# Side-chain changes in a minibinder against a MoaD/ThiS family protein

The target is a MoaD/ThiS family protein from a Thermoprotei archaeon.

Target sequence: MRWGMPLRIRVRYLGVLRDYLGVFEDVLEFDDGDYSIKDVLEAIRDIRPKYRRIESMLPMVWVYLNGKQVLPLSKVKVSDGDEVALMPTLHEGG

Starting binder sequence: HHVRLLSSAAGGPAPDELNEAPYRRFLRRLARMIARFLRAVERGEAEGYPAQLRTPEFVEYAKRLYREILRALQ

Structure prediction before any mutation:
Amino acid sequence: MRWGMPLRIRVRYLGVLRDYLGVFEDVLEFDDGDYSIKDVLEAIRDIRPKYRRIESMLPMVWVYLNGKQVLPLSKVKVSDGDEVALMPTLHEGG
Amino acid sequence: HHVRLLSSAAGGPAPDELNEAPYRRFLRRLARMIARFLRAVERGEAEGYPAQLRTPEFVEYAKRLYREILRALQ
């Protein structure tokens, strides 16, 4: 029996990740529970085989929770309606 | 079961359903980005990059990754 409300997380993909995946946003729905940024990133890996394929080649990805930078392995909890943005740190410019 | 994809918003043309072109294009872009970074480090001009990327450990990792990418591209 499910008692609580699902959590909906909006994931935004930036830079080469956006171009490679061909998408700029996924809306993920988690069953009720306690989830962290780490859990969100693991879910992306499970849901997006293309992301999983290149994940190890993205040596530094900036992760933003509602516009504030967090560490990818952060224990920071996510809440319903949160936005998680992924931006690879290497630039083509420069 | 515990997480599902509700919706997606496309970032451009629909992805090719079959081929390796998007993956190889990604590899070429990544190689160019890494090469520019490594050149900047070699010339002492890397101050525009985040400090986390300028560590010796990341530089060595980037060199290995660059070589792996070039091998994959042939």
């Amino acid at each position: 029996m499910r008692w609580g409300m699902p959590l909906r997380i909006r994931v935004r993909y930036l830079g080469v990740l956006r171009d490679y995946l061909g998408v700029f946003e996924d809306v993920l729905e988690f069953d009720d529970g306690d989830y962290s940024i780490k859990d969100v990133l693991e879910a992306i890996r499970d849901i997006r085989p293309k992301y999983r394929r290149i994940e190890s080649m993205l040596p530094m990805v900036w992760v933003y929770l509602n516009g504030k930078q967090v560490l990818p392995l952060s224990k920071v909890k996510v809440s319903d309606g949160d936005e998680v943005a992924l931006m690879p740190t290497l630039h083509e410019g420069g | 079961h515990h997480v599902r994809l509700l919706s997606s918003a496309a970032g451009g043309p629909a992805p090719d359903e079959l081929n390796e072109a998007p993956y190889r294009r990604f590899l070429r872009r990544l190689a160019r980005m890494i090469a520019r970074f490594l050149r900047a480090v070699e010339r002492g001009e890397a101050e525009g990059y985040p400090a986390q990327l300028r560590t010796p450990e990341f530089v060595e990792y980037a060199k290995r990754l660059y070589r792996e990418i070039l091998r994959a591209l042939q």

All structures and binding effects described here were computed, not measured.

## 1. R4->L

The change R4->L, in the binder's strand, reduced predicted binding relative to the starting design. Arginine had formed salt bridges with the target's E29 and D31. Leucine kept the backbone hydrogen bond to E29 but offered these acidic side chains no opposite charge, which probably accounted for the loss. The starting design remained the incumbent.

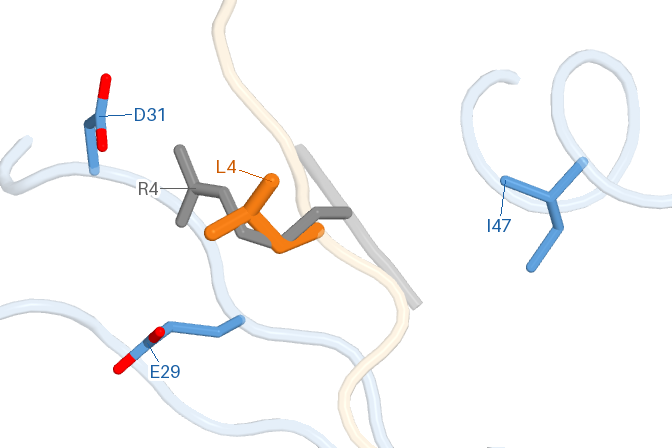
R4->L beside target E29, D31 and I47, with the old side chain in gray, the new one in orange and target residues in blue. Dashes in these pictures mark polar contacts in a single prediction; the text follows the consensus of the predictions, so the two can differ.

## 2. L5->V and Y23->D

Together, L5->V and Y23->D were predicted to destabilize the complex severely. In the incumbent, L5 of the strand lay against target D26 and I47, while Y23 of the first helix touched target Y20, R53 and I54. Both replacements were smaller, and aspartate brought charge to a partly nonpolar patch. The new design could not be placed reliably on the target, so its contacts offered no explanation. It was discarded.

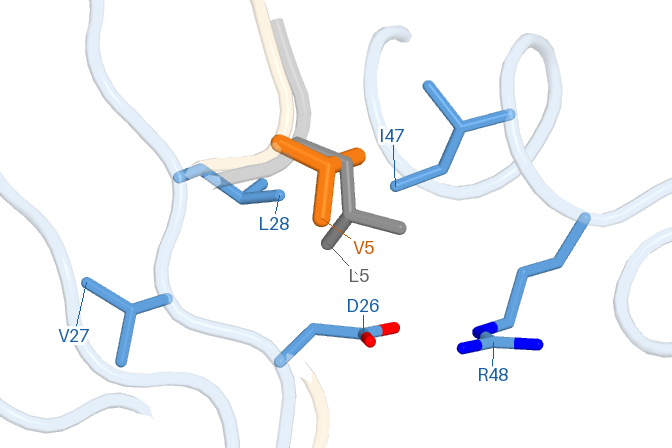
L5->V with target D26, V27, L28, I47 and R48.

## 3. L6->V and Y23->E

The design carrying L6->V and Y23->E was predicted to bind worse and was not kept. In the strand, valine preserved leucine's contacts with target R8, V27 and E29. Glutamate gave up tyrosine's packing for a salt bridge to target R53, while the binder's E20 lost its own bridge to that arginine. One ion pair thus seemed to replace another at the cost of an aromatic surface, although neither change was tested alone.

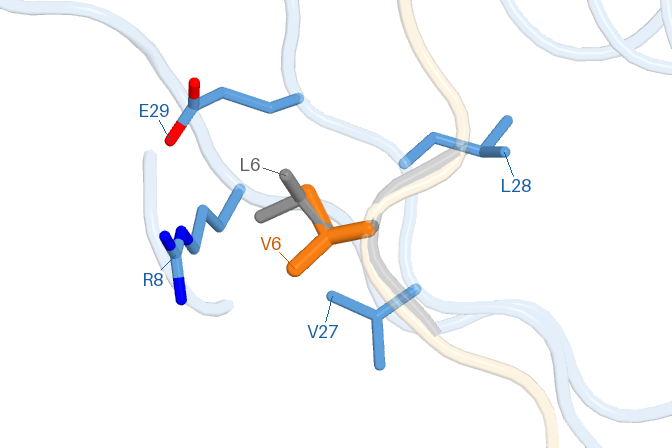
L6->V with target R8, V27, L28 and E29.

## 4. L6->R and R29->S

With L6->R and R29->S, predicted binding was essentially unchanged, and the incumbent stayed. The new strand arginine formed a salt bridge with target E29 but sat near the like charge of target R8. In the first helix, serine still touched target V16 but lost arginine's bridges to D19 and E92, and binder M33 parted from target L90, H91 and E92. Gains and losses may have cancelled, or those bridges may have contributed little.

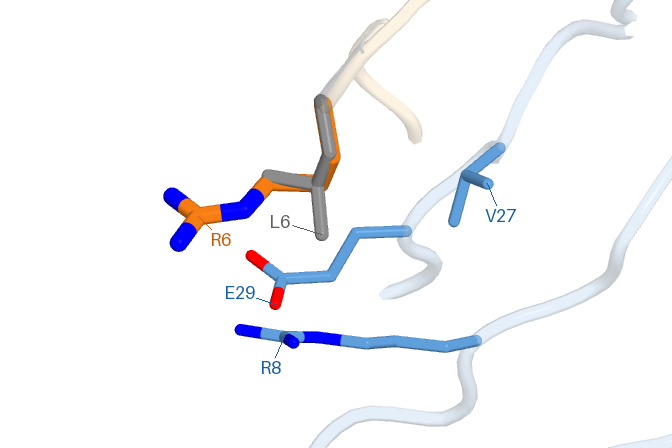
L6->R with target R8, V27 and E29.

## 5. Y23->W

On its own, Y23->W greatly reduced predicted binding and was rejected. No dependable arrangement of the complex emerged, so tryptophan's contacts could not be read. Its larger ring system may not have fitted where tyrosine had sat among target Y20, R53 and I54. Aromatic character alone was apparently not enough at this helical position.

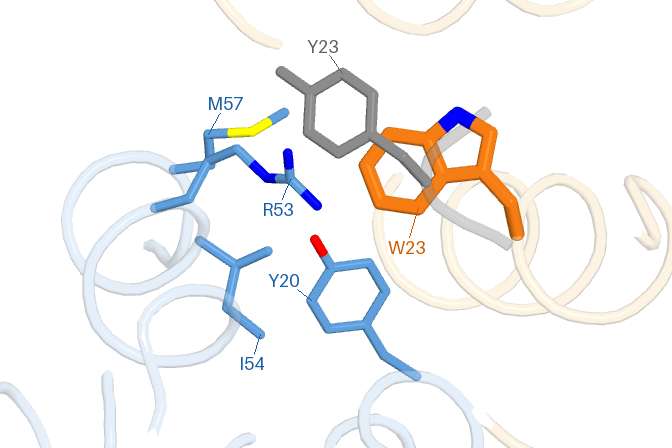
Y23->W with target Y20, R53, I54 and M57.

## 6. M33->I and L65->K

The pair M33->I and L65->K improved predicted binding, and this design became the incumbent. In the first helix, isoleucine met the same target residues as methionine: L90, H91 and E92. In the second, leucine had touched target M57 and P59; lysine kept the M57 contact and hydrogen-bonded to the backbone of target S56, as binder Y61 ceased to do so. Binder L18 also settled against target P49 and K50.

Lysine can lay its hydrocarbon stem along a nonpolar surface while its tip reaches a carbonyl oxygen. That may have helped, but the credit could not be divided between the changes.

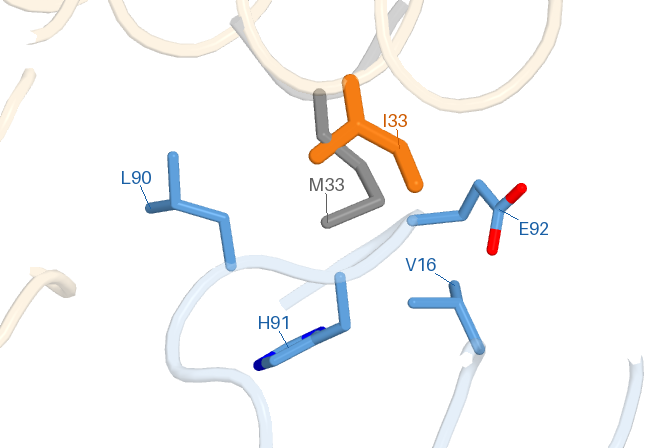
M33->I with target V16, L90, H91 and E92.

## 7. F26->L and E68->I

Introducing F26->L and E68->I left predicted binding about the same, and neither was carried forward. From the first helix, phenylalanine had reached target V16, Y20, I54 and L58, whereas the smaller leucine reached only Y20 and I54. In the second helix, isoleucine rested against target M57, which glutamate had merely grazed. Nonpolar contact gained at one site may have offset that lost at the other.

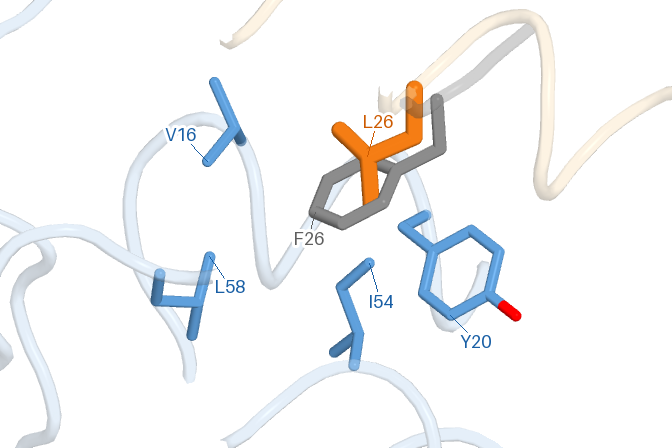
F26->L with target V16, Y20, I54 and L58.

## 8. G11->P

The loop change G11->P was predicted neither to stabilize nor to destabilize the complex appreciably. Glycine had made a backbone hydrogen bond with target G22; proline, which has no amide hydrogen to donate, only brushed that residue. Binder Y61 meanwhile gained a hydrogen bond to the backbone of target L58. The loop's bond appeared dispensable, and the incumbent was retained.

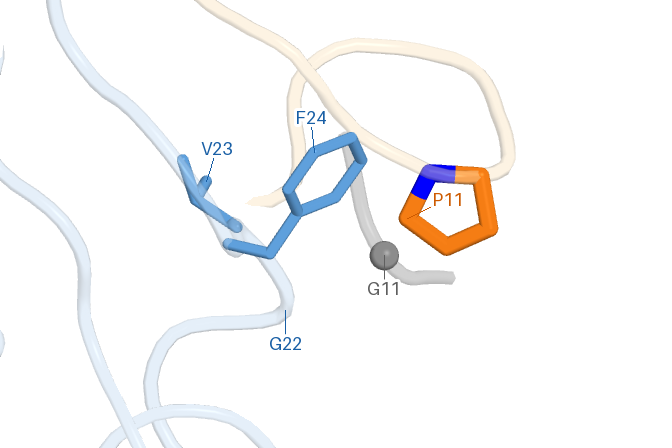
G11->P with target G22, V23 and F24.

## 9. D16->W and R29->V

Predicted binding fell sharply with D16->W and R29->V, and both were dropped. The loop aspartate had lightly touched target R48 and K50, and tryptophan found no lasting partner. Valine kept the helix's contact with target V16 but lost the salt bridges to D19 and E92. Binder L18 also left target P49 and K50, and binder E20 separated from target R53.

Since the design with serine at position 29 had tolerated losing the same bridges, the wider disturbance around the loop and the start of the helix seemed a likelier explanation.

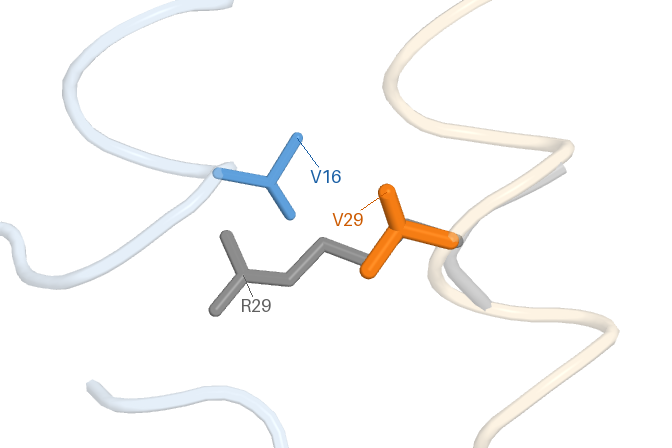
R29->V with target V16, shown with the old binder laid onto the new pose.

## 10. I34->M

Predicted binding was little affected by I34->M, in the first helix. Both side chains lay against target P59. Elsewhere, binder R36 gained a hydrogen bond to the backbone of target E92, while binder F58 lost touch with target L90. The proline surface seemed to accept a branched or a flexible nonpolar partner equally, and the incumbent's isoleucine stayed.

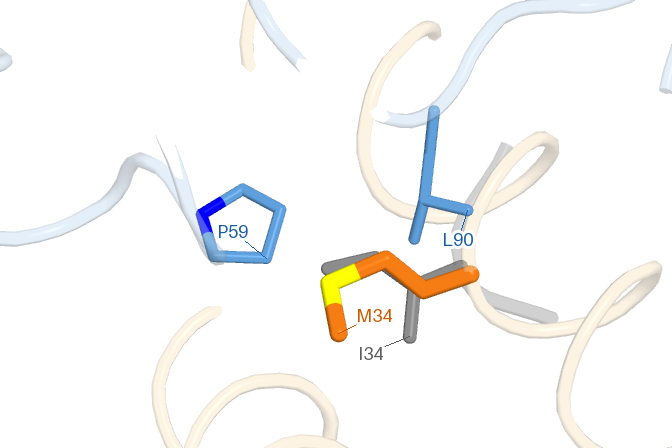
I34->M with target P59 and L90.

## 11. G12->A and D16->E

A design with the loop changes G12->A and D16->E was predicted to bind about as well as the incumbent and did not replace it. Alanine lost glycine's backbone hydrogen bond with target G22. Glutamate, a methylene longer than aspartate, lay against target R48 and P49, formed a salt bridge with R48 and hydrogen-bonded to the backbone of K50. The extra contacts brought no net benefit, perhaps because exposed polar groups on a loop compete with water.

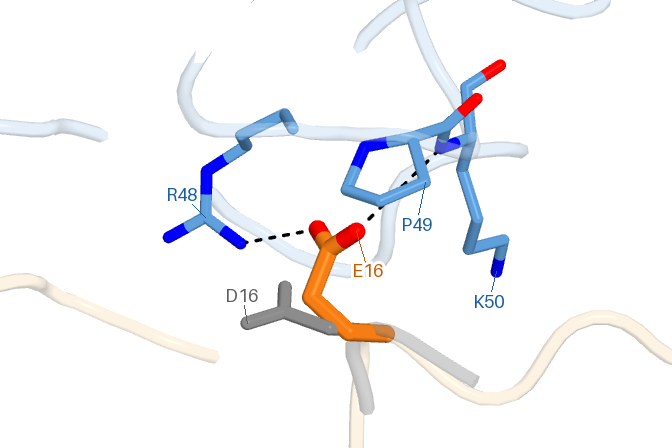
D16->E with target R48, P49 and K50.

## 12. L5->A and A9->R

The strand changes L5->A and A9->R were predicted to destabilize the complex and were set aside. Alanine at position 5 scarcely reached target I47 and lost leucine's contact with D26. Arginine at position 9 kept the backbone bonds to target F24 and E25 and added side-chain contact with E25, though no salt bridge. Binder R4 also lost its bridge to target D31. Poorer packing at position 5 was a plausible cause, but it was not isolated.

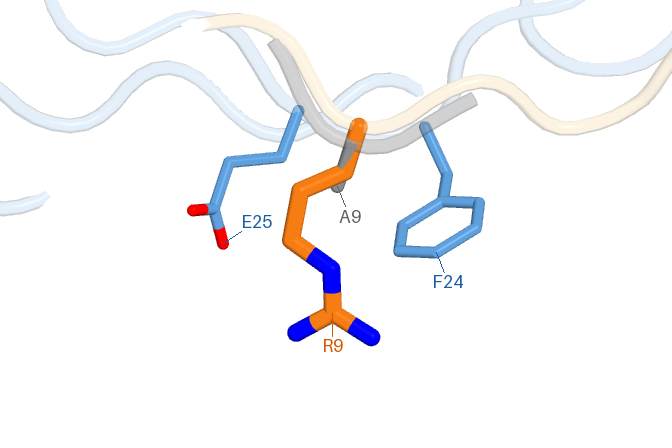
A9->R with target F24 and E25.

## 13. H2->N and E68->K

Combining H2->N and E68->K gave a design predicted to bind better, which became the incumbent. Near the binder's N terminus, asparagine kept the backbone hydrogen bond with target D31 and nestled against that residue, giving up histidine's contacts with F30 and Y35. In the second helix, lysine hydrogen-bonded to target S56 and lay along M57, both of which glutamate had hardly reached. Binder K65 also gained a hydrogen bond to the backbone of target L58.

The earlier design with isoleucine at position 68 had reached M57 without a predicted gain. Lysine's polar tip may therefore have mattered, although the accompanying changes differed.

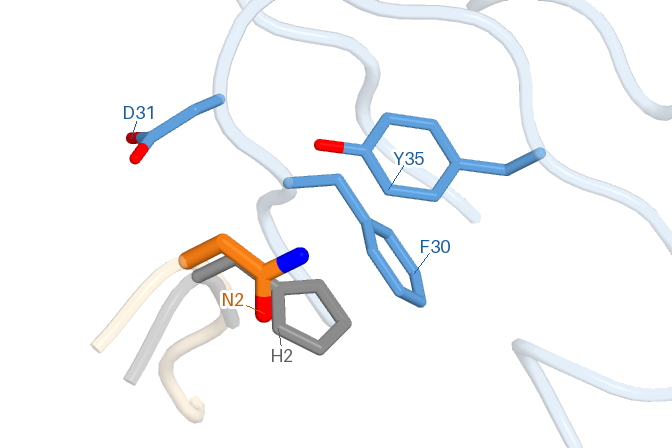
H2->N with target F30, D31 and Y35.

## 14. Y61->L

The single change Y61->L, in the second helix, was predicted to stabilize the complex and was carried into a new incumbent. Leucine lay against target P59, as tyrosine had. Binder I34 and F58 regained contact with that proline, and binder K65 touched target M57 while losing its hydrogen bond to L58. Binder F26 also lost contact with target L58. The smaller side chain may have let both helices close around P59, an advantage that would come from fit rather than size.

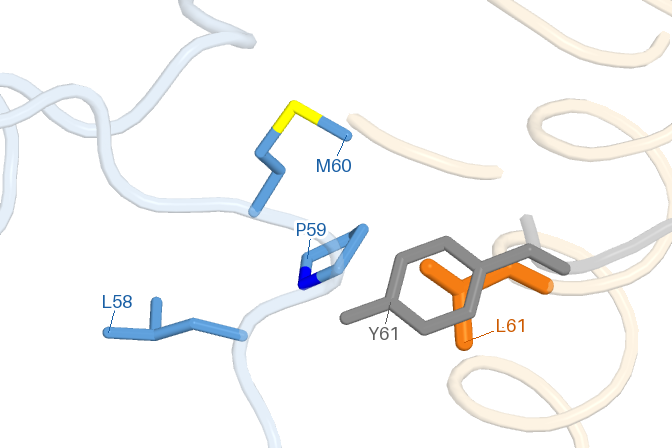
Y61->L with target L58, P59 and M60.

## 15. L5->Y and F26->Y

Predicted binding was reduced by L5->Y and F26->Y, so the incumbent stood. Tyrosine at position 5 kept leucine's contacts and added a hydrogen bond to target D26. However, binder S8 lost its own bond to D26, and binder R4 lost its bridge to target D31 and a hydrogen bond to the backbone of E29. Tyrosine at position 26 kept target V16 and Y20 but lost I54. Either a crowded strand or a hydroxyl in a nonpolar patch could have been responsible.

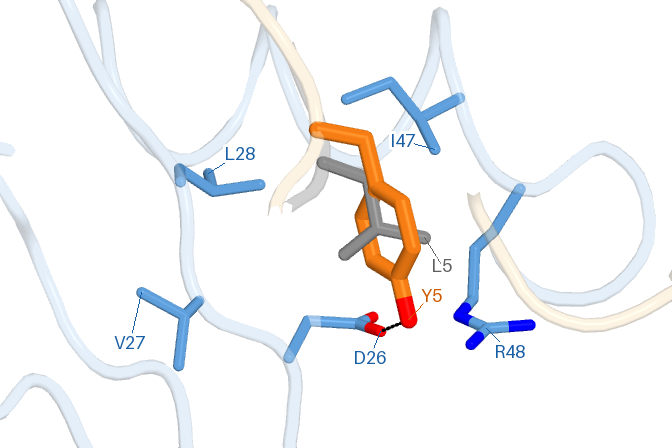
L5->Y with target D26, V27, L28, I47 and R48.

## 16. G12->N and Y49->F

Two loop changes, G12->N and Y49->F, left predicted binding roughly level and were not adopted. Glycine had only skimmed target V23, whereas asparagine touched G22 and made a backbone hydrogen bond with it. Phenylalanine kept tyrosine's contact with target L90 but no longer reached G94. These small exchanges suggested that neither loop position was decisive.

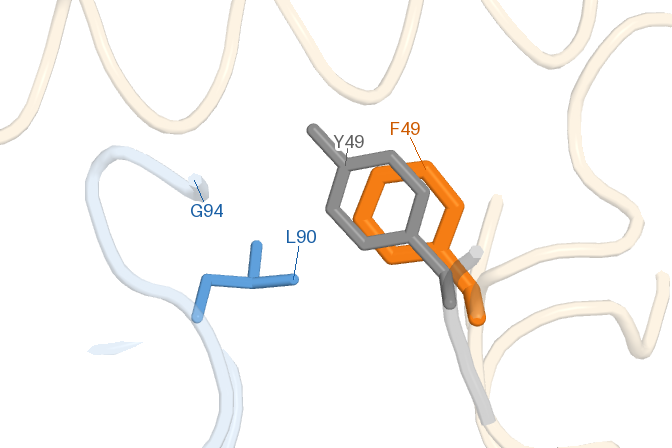
Y49->F with target L90 and G94.

## 17. Y23->E and R29->W

The design with Y23->E and R29->W, both in the first helix, was predicted to bind much worse and was rejected. Glutamate touched target Y20 and I54 but lost tyrosine's contact with R53. Tryptophan retained target V16 without arginine's bridges to D19 and E92. As in design 9, binder L18 left target P49 and K50, and binder E20 lost its bridge to R53. Every design lacking Y23 had fared poorly, which implicated that change, though tryptophan's bulk may have contributed.

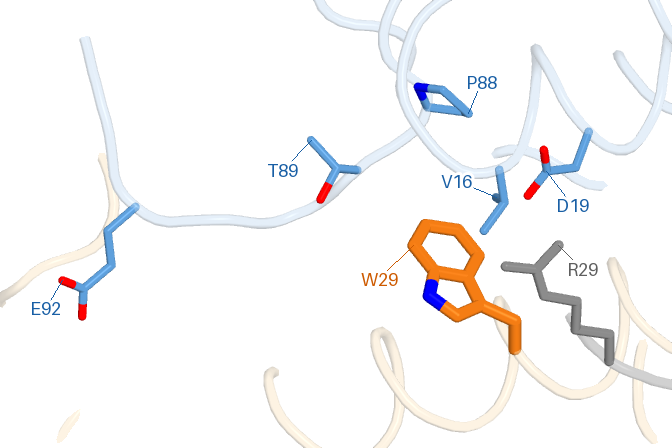
R29->W with target V16, D19, P88, T89 and E92.

## 18. L5->F and L30->R

A large reduction in predicted binding followed L5->F and L30->R, and the incumbent was kept. Phenylalanine still met target D26 and I47, but binder S8 lost its hydrogen bonds to target D26 and R48, echoing the strand disturbance seen with tyrosine. In the first helix, leucine had rested on target M57 and L58. Arginine instead touched target V16 and hydrogen-bonded to the backbone of T89 and L90. Those bonds may not have repaid the cost of placing a charge in a nonpolar region, but either change could have dominated.

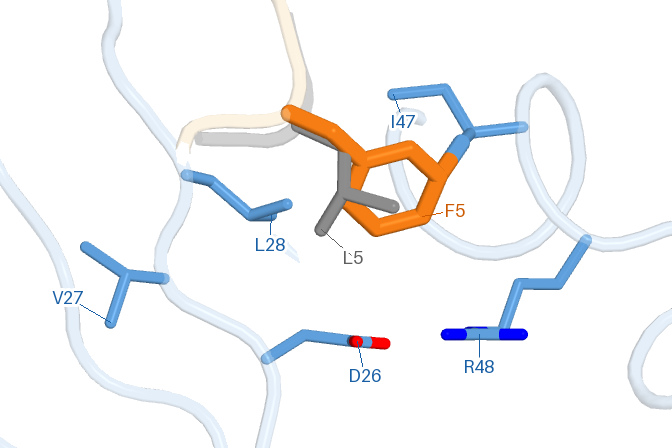
L5->F with target D26, V27, L28, I47 and R48.

## The final design

The best design overall was design 14, carrying H2->N, M33->I, Y61->L, L65->K and E68->K. It was predicted to bind far better than the starting design, with a confidently modelled interface.

Final binder sequence: HNVRLLSSAAGGPAPDELNEAPYRRFLRRLARIIARFLRAVERGEAEGYPAQLRTPEFVELAKRKYRKILRALQ

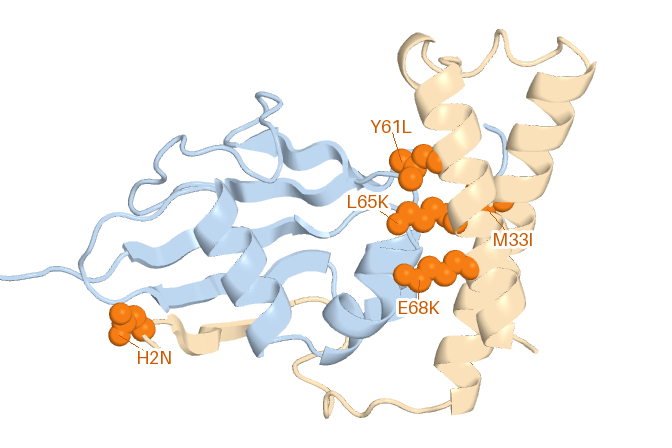
The whole final complex, with the target in pale blue, the binder in pale orange and the side chains that differ from the start as orange spheres.

## What the predictions favored

Along the target's strand, the predictions favored backbone pairing from F24 to D31, supported by a positive side chain at binder position 4 facing target E29 and D31. Position 5 appeared to need a medium-sized aliphatic residue against target I47. Every design with a smaller or aromatic residue there had reduced predicted binding, although each carried a second change.

In the binder's first helix, the predictions favored tyrosine at position 23, beside target R53 and I54, over tryptophan or an acid. The preferred designs kept nonpolar side chains at positions 26, 30, 33 and 34, facing the target surface formed by V16, Y20, I54, M57 to P59, and L90. Designs with arginine at position 30, or valine or tryptophan at position 29, were strongly disfavored, again alongside other changes.

In the second helix, the predictions favored leucine over tyrosine at position 61, against target P59, the only gain traced to a single change. Lysines at positions 65 and 68, each introduced in a favorable pair, combined contact with target M57 and hydrogen bonding to S56. Extra polar contacts from the loop at positions 12 and 16 brought no net predicted gain. The computed results argued against accepting a new hydrogen bond or salt bridge at the expense of close nonpolar packing.